# Interface mutations in a minibinder against HypA

## The starting design

The starting design is a 68-residue minibinder that lays two helices and their connecting loop against hydrogenase maturation factor HypA. All structures and binding changes described here come from computational prediction, and none is measured.

Target sequence: MHEWALAESVIKTAVEHAARGKLRSVSEVAVFLGELQSIDKEIFAFALAELVKSSFKGLSGCKFRLLAEPAAFKCKACSKEFTLKVLKKTEEEAENIHFIPEMAHTFLKCPRCKSPDFDITAGRGVSIKFIKGEA

Starting binder sequence: DKKKLAKRYLKKYKKYEKRYLKKYNNFEIPKRYRDKLLKSETILLRKYYLYSYKQAQKFIDYLKKILQ

Binder residues L5, Y9, F59, L63 and I66 gather around target F46. Along the binder's first helix, K2, R8, K12 and K23 form salt bridges with target E50, E42, D40 and E92, respectively. The binder's loop reaches target E93 and the stretch from M103 to F107, while its second helix crosses target H2, W4, F99 and I100.

Each variant is compared with the parent sequence, the best design at that point. Residues below belong to the binder unless assigned to the target.

## Y9L, E41W and A56S

Together, Y9L, E41W and A56S are predicted to reduce affinity greatly compared with the parent sequence. In the first helix, Y9 hydrogen-bonds to target E42 and rests against target I43 and F46. Leucine, shorter and without a hydroxyl, loses the bond and the contact with target I43. In the second helix, W41 meets target E102 and M103, S56 only grazes target M1, and S52 loses its hydrogen bond to target H2. The cost cannot be assigned to one mutation.

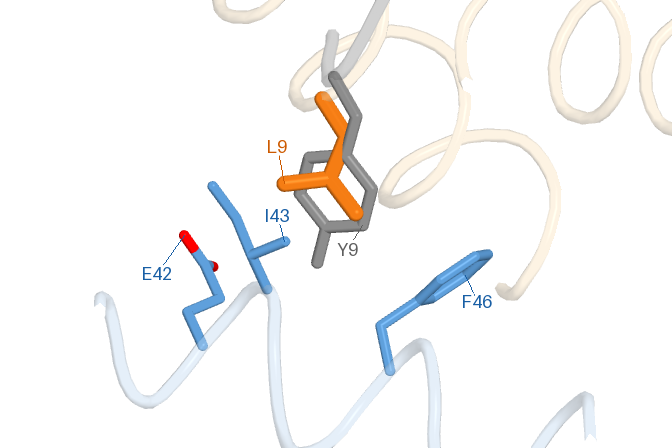
Y9L beside target E42, I43 and F46, with the old side chain gray, the new one orange and target residues blue. In every panel, a dashed line is a polar contact in that particular model; the discussion ignores those that don't recur across predictions.

## L5I, Y49L and Y51E

The L5I, Y49L and Y51E variant is dropped, with far weaker predicted binding. In the parent, L5 touches target F46, Y49 hydrogen-bonds to target E92, and Y51 lies against target H2. The variant cannot be placed reliably, so its contacts are unknown. Removing two aromatic rings from the second helix is a plausible cause.

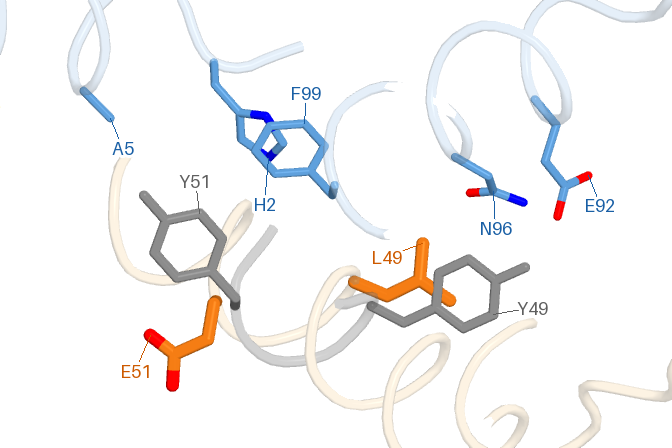
Y49L and Y51E overlaid on the parent's pose, near target H2, E92 and F99.

## E41Y

The predicted effect of E41Y alone is a large reduction in target engagement. E41 only skims target I100, E102 and M103, yet tyrosine leaves the binder without a dependable docked position. The added bulk or lost charge may matter, but these sparse contacts do not explain the size of the effect.

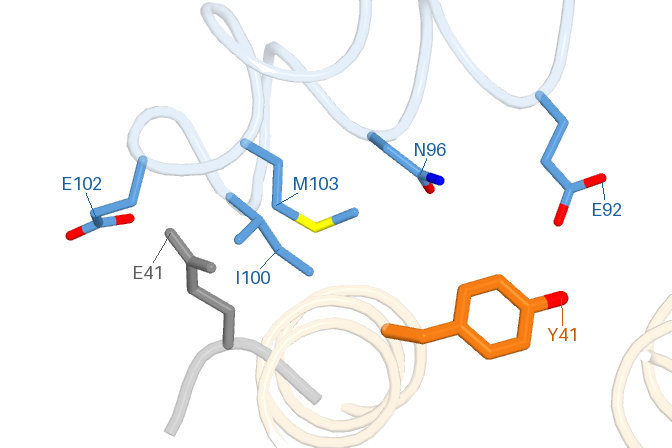
E41Y overlaid on the parent's pose, near target I100, E102 and M103.

## K2F, Y16V and F59M

Against the parent sequence, K2F, Y16V and F59M give much worse computed binding, and the complex is uncertain. The mutations remove the charge that pairs K2 with target E50, shorten the side chain resting on target M1, and replace the F59 ring seated among target W4, I43 and F46 with a flexible chain. Any of these could contribute.

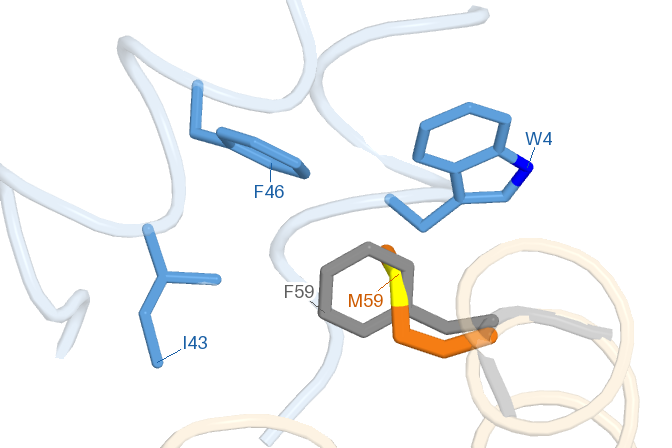
F59M superimposed on the parent complex, with target W4, I43 and F46.

## R19Y

R19Y is predicted to leave affinity about the same and is not adopted. R19, in the first helix, makes only marginal contact with target E92, and tyrosine finds no lasting partner. In this parent, the position appears to contribute little.

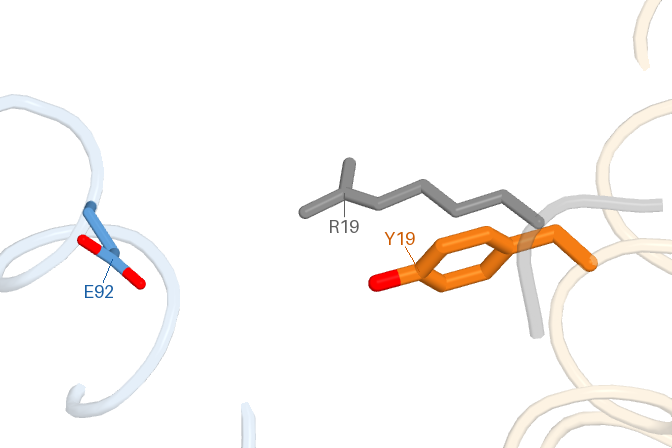
R19Y shown with target E92.

## K2S

The K2S variant is expected to bind worse and is set aside. K2, at the start of the first helix, forms a salt bridge with target E50 while lying near the like-charged target K53. Serine only brushes this area, and Y9 also loses its hold on target E42. The salt bridge appears to be worth more than any relief from repulsion.

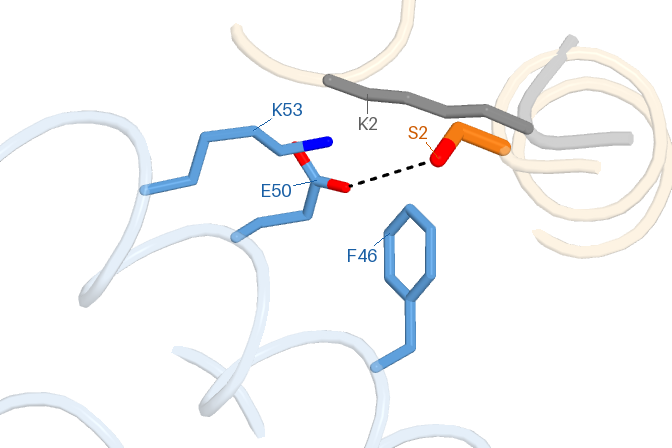
K2S beside target F46, E50 and K53.

## Y48D, Y62F and L63G

Modelled engagement falls sharply with Y48D, Y62F and L63G, and no reliable bound arrangement emerges. In the parent's second helix, Y48 contacts target H2 and F99 and hydrogen-bonds to target E95, Y62 hydrogen-bonds to target E50, and L63 covers target F46. Aspartate brings negative charge toward an acidic residue, phenylalanine lacks the bonding hydroxyl, and glycine removes a side chain and tends to loosen helices. Their individual costs are unresolved.

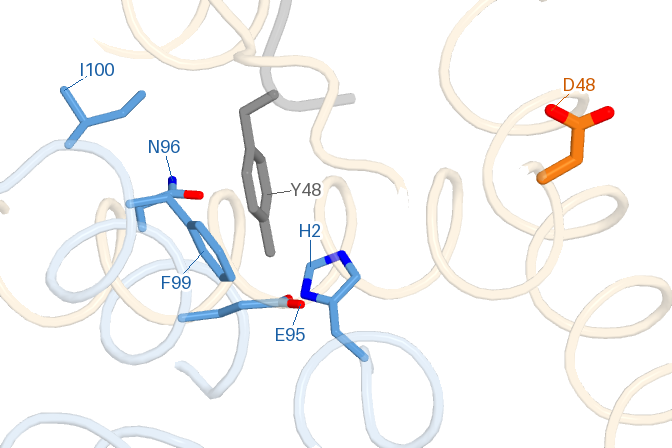
Y48D overlaid on the parent's pose, among target H2, E95 and F99.

## I66L

I66L gives roughly equivalent computed binding, so the parent sequence stays. Near the end of the second helix, isoleucine sits against target F46, whereas leucine only grazes target F46 and E50. Y13 gains contact with target M1, and Y9 loses its hydrogen bond to target E42. Either hydrophobic shape seems acceptable here.

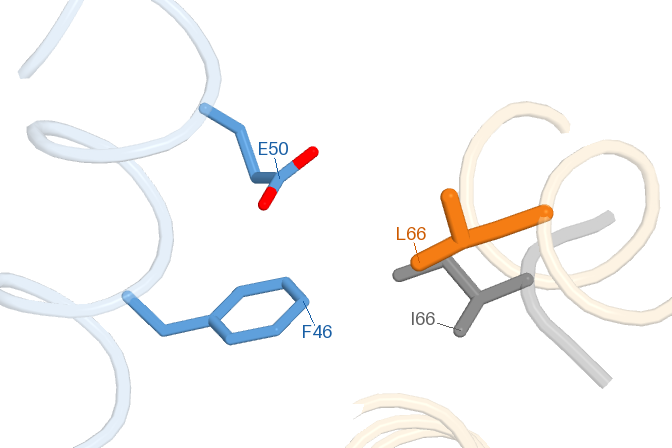
I66L beside target F46 and E50.

## Y51W

Y51W is predicted to enhance affinity and becomes part of the parent sequence. Tyrosine at this second-helix position lies against target H2. Tryptophan keeps that contact and extends to target A5, while Y13 gains packing against target M1. The larger ring system probably helps by covering more of the target's N-terminal surface.

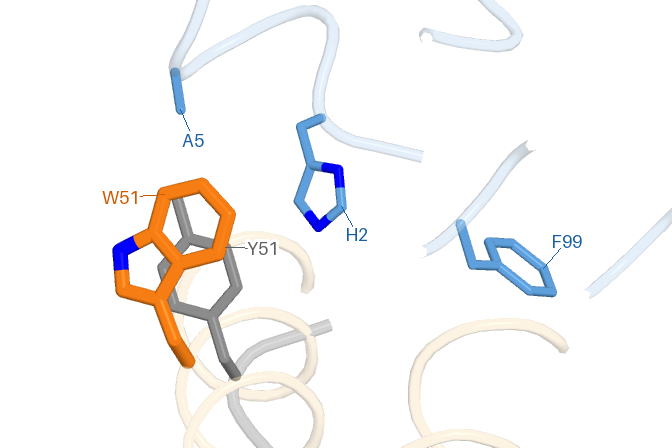
Y51W beside target H2, A5 and F99.

## Y9R, Y13W and E41M

The Y9R, Y13W and E41M variant is discarded, with much poorer predicted binding and no trustworthy placement. Arginine puts a charge where Y9 meets the nonpolar target I43 and F46. Tryptophan lacks the hydroxyl of Y13, which hydrogen-bonds to target E3 and the backbone of target M1. E41 has no stable contact in this parent, but the E41Y result cautions against assuming that its replacement is harmless.

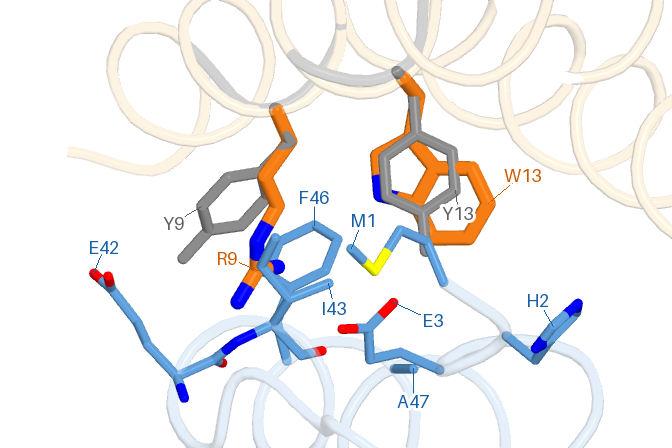
Y13W and Y9R superimposed on the parent complex, near target M1, E3, E42, I43 and F46.

## R19Y, Y48N and W51Y

Predicted engagement is greatly reduced by R19Y, Y48N and W51Y, and the variant's contacts cannot be assigned. In this parent, R19 forms a salt bridge with target E95, Y48 lies against target H2 and F99, and W51 spans target H2 and A5. Reverting W51 undoes a favorable mutation, and losing the charge at 19 and the ring at 48 may add to the damage.

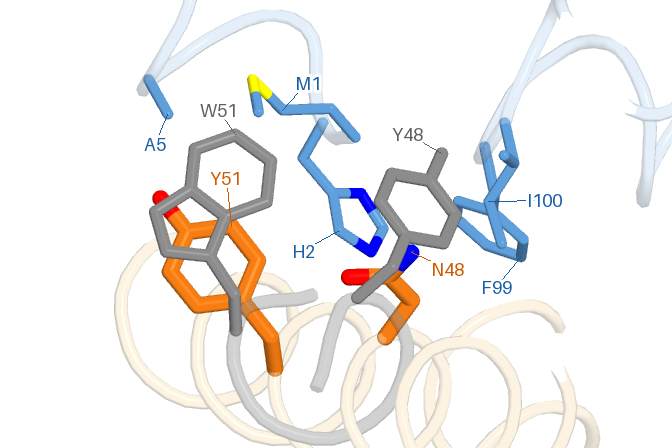
Y48N and W51Y shown with target H2, A5, F99 and I100.

## R32P, Y33F and Y62H

Relative to the parent sequence, R32P, Y33F and Y62H give better computed binding, and all three are carried forward with W51. In the loop, R32 and Y33 give up a salt bridge and a hydrogen bond to target E93. P32 instead nestles against target E92, E93 and F107, while F33 keeps contact with target T106 and F107 and adds target N96, I100 and M103. K36 gains a hydrogen bond to the backbone of target T106.

In the second helix, H62 preserves the tyrosine's contact with target W4 and hydrogen bond to target E50. Broader loop packing, perhaps with stiffening by proline, is a plausible explanation, although no variant separates the three mutations.

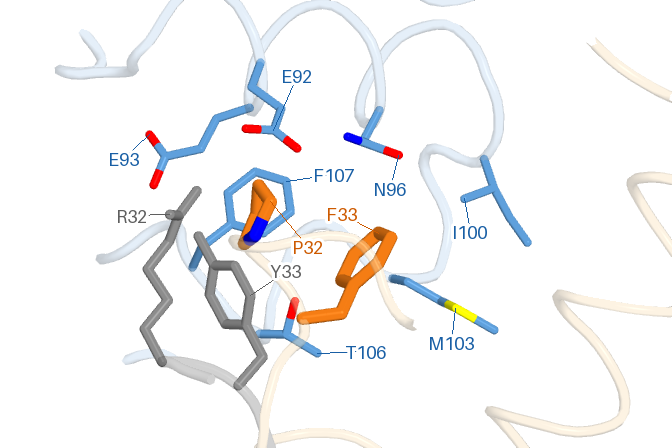
Y33F and R32P among target E92, E93, N96, I100, M103, T106 and F107.

## R19Y in the updated parent

R19Y is now predicted to reduce affinity and is not kept. Arginine makes only glancing contact with target E95, and tyrosine again has no steady partner. The losses appear in the loop, where P32 leaves target E93 and F107 and F33 leaves target I100. An indirect effect on the remodelled loop could explain why a previously neutral mutation now carries a cost.

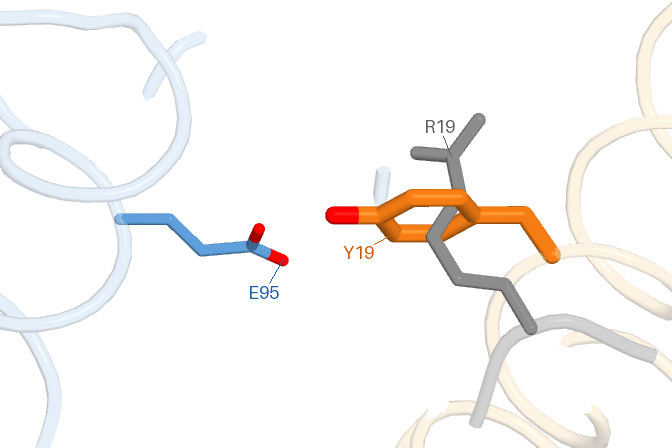
R19Y shown with target E95.

## R19Y, K23R and Q57K

The R19Y, K23R and Q57K variant is dropped for weaker predicted binding. None of these helical positions holds the target steadily before or after mutation. Elsewhere, F33 again leaves target I100, Y20 loses contact with target F99, and Y48 loses its hydrogen bond to that residue's backbone. The result resembles R19Y alone, with no evident rescue by the other mutations.

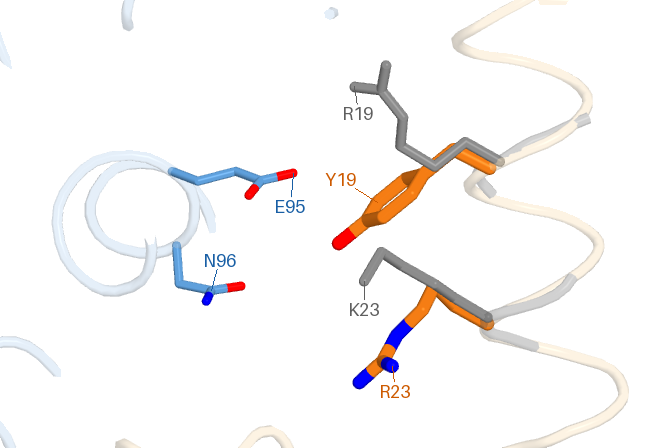
R19Y and K23R shown with target E95 and N96.

## E41I, K58Y and H62G

Modelled engagement drops steeply with E41I, K58Y and H62G, leaving the binder's position unresolved. All three second-helix residues contact the target in the parent: E41 rests on target M103, K58 pairs with target E8, and H62 meets target W4 and E50. Tyrosine cannot keep the salt bridge, and glycine cannot replace the histidine ring, so several losses probably combine.

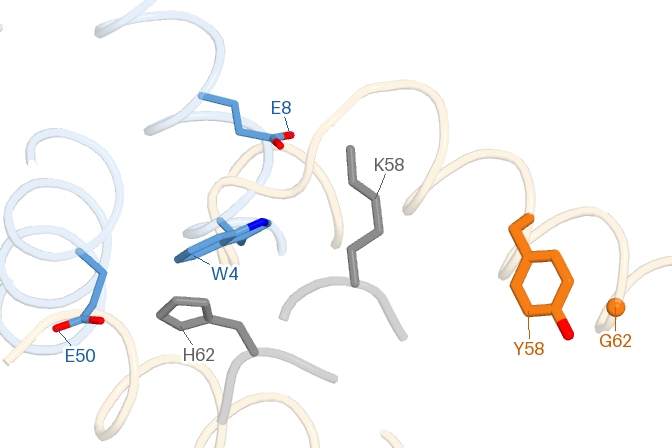
H62G and K58Y overlaid on the parent's pose, with target W4, E8 and E50.

## E41Y in the updated parent

Against the updated parent sequence, E41Y again gives far worse computed binding. Despite its size, tyrosine makes less contact with target M103 than glutamate does. P32 separates from target E92 and E93, and Y13 loses its hydrogen bond to the backbone of target E3 while gaining contact with target M1. These scattered changes suggest that the ring disturbs how the whole binder sits.

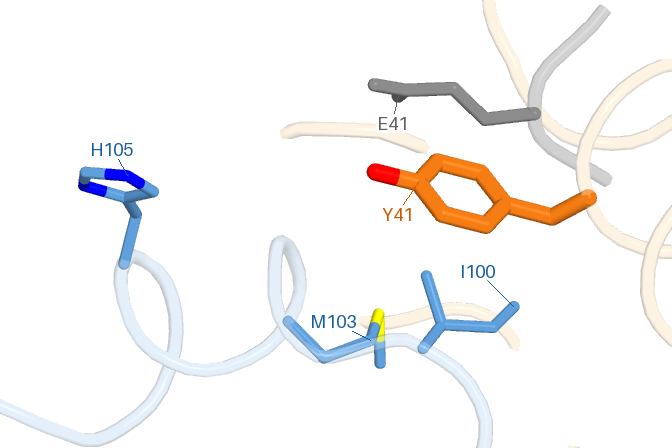
E41Y beside target I100, M103 and H105.

## Y48L

Y48L is predicted to lower affinity, so tyrosine stays. Y48 fits among target H2, F99 and I100 and hydrogen-bonds to the backbone of target F99, whereas leucine makes no persistent contact. Other contacts shift: K58 loses its salt bridge with target E8, although Y9 regains its hydrogen bond to target E42. Hydrophobicity alone seems insufficient at a site that uses tyrosine's reach and hydroxyl.

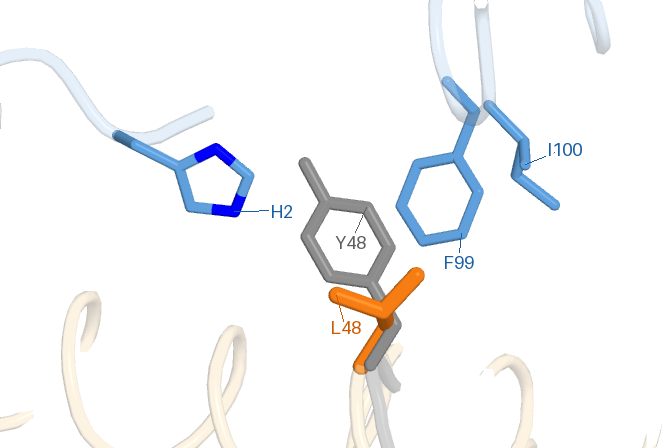
Y48L among target H2, F99 and I100.

## L5E, Y16H and E41K

The L5E, Y16H and E41K variant is expected to bind far worse and is discarded. E5 still touches target F46 but places a negative charge near target E42. H16 retains contact with target M1, while K41 loses target M103. In the loop, P32 leaves target E92 and E93, and K36 loses its hydrogen bond to target T106. Charge repulsion and the replacement of E41 are both plausible causes.

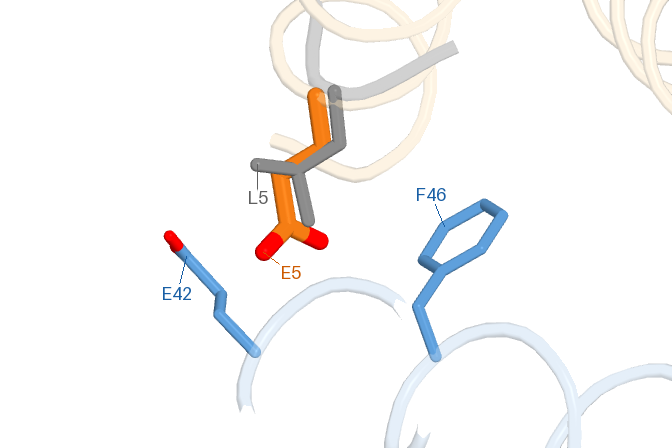
L5E beside target E42 and F46.

## The final design: R32P, Y33F, Y51W and Y62H

The best design carries R32P, Y33F, Y51W and Y62H. It is predicted to bind far better than the starting design, and its interface is modelled with confidence.

Final binder sequence: DKKKLAKRYLKKYKKYEKRYLKKYNNFEIPKPFRDKLLKSETILLRKYYLWSYKQAQKFIDHLKKILQ

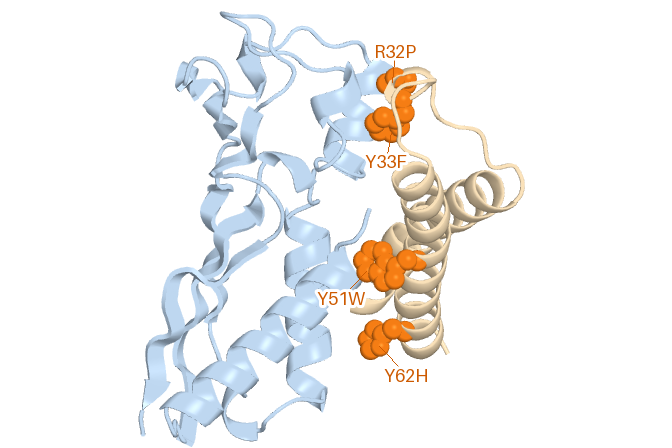
The final complex, with the target pale blue, the binder pale orange and the side chains of P32, F33, W51 and H62 as orange spheres.

## What HypA wants from a binder

The predictions favor broad aromatic and hydrophobic coverage. L5, Y9, F59, L63 and I66 surround target F46, with leucine also tolerated at 66, and Y13 adds hydrogen bonds to target M1 and E3. Around target H2, A5 and F99, single mutations give the clearest guidance: tryptophan is preferred to tyrosine at 51, and tyrosine to leucine at 48. In the loop, nonpolar P32 and F33 cover the surface between target E92 and F107. They are favored as a set with H62, whose polar ring serves both target W4 and E50.

The favored design also keeps positive side chains at 2, 8, 12 and 58 opposite target E50, E42, D40 and E8, although only K2 is tested alone. The predictions argue for retaining E41 and, in the final background, R19, since tyrosine at either position costs more than their modest contacts suggest. On the weaker evidence of combined mutations, they also discourage acidic residues near the target's glutamates, glycine in the second helix, and replacing interface aromatics with nonaromatic side chains.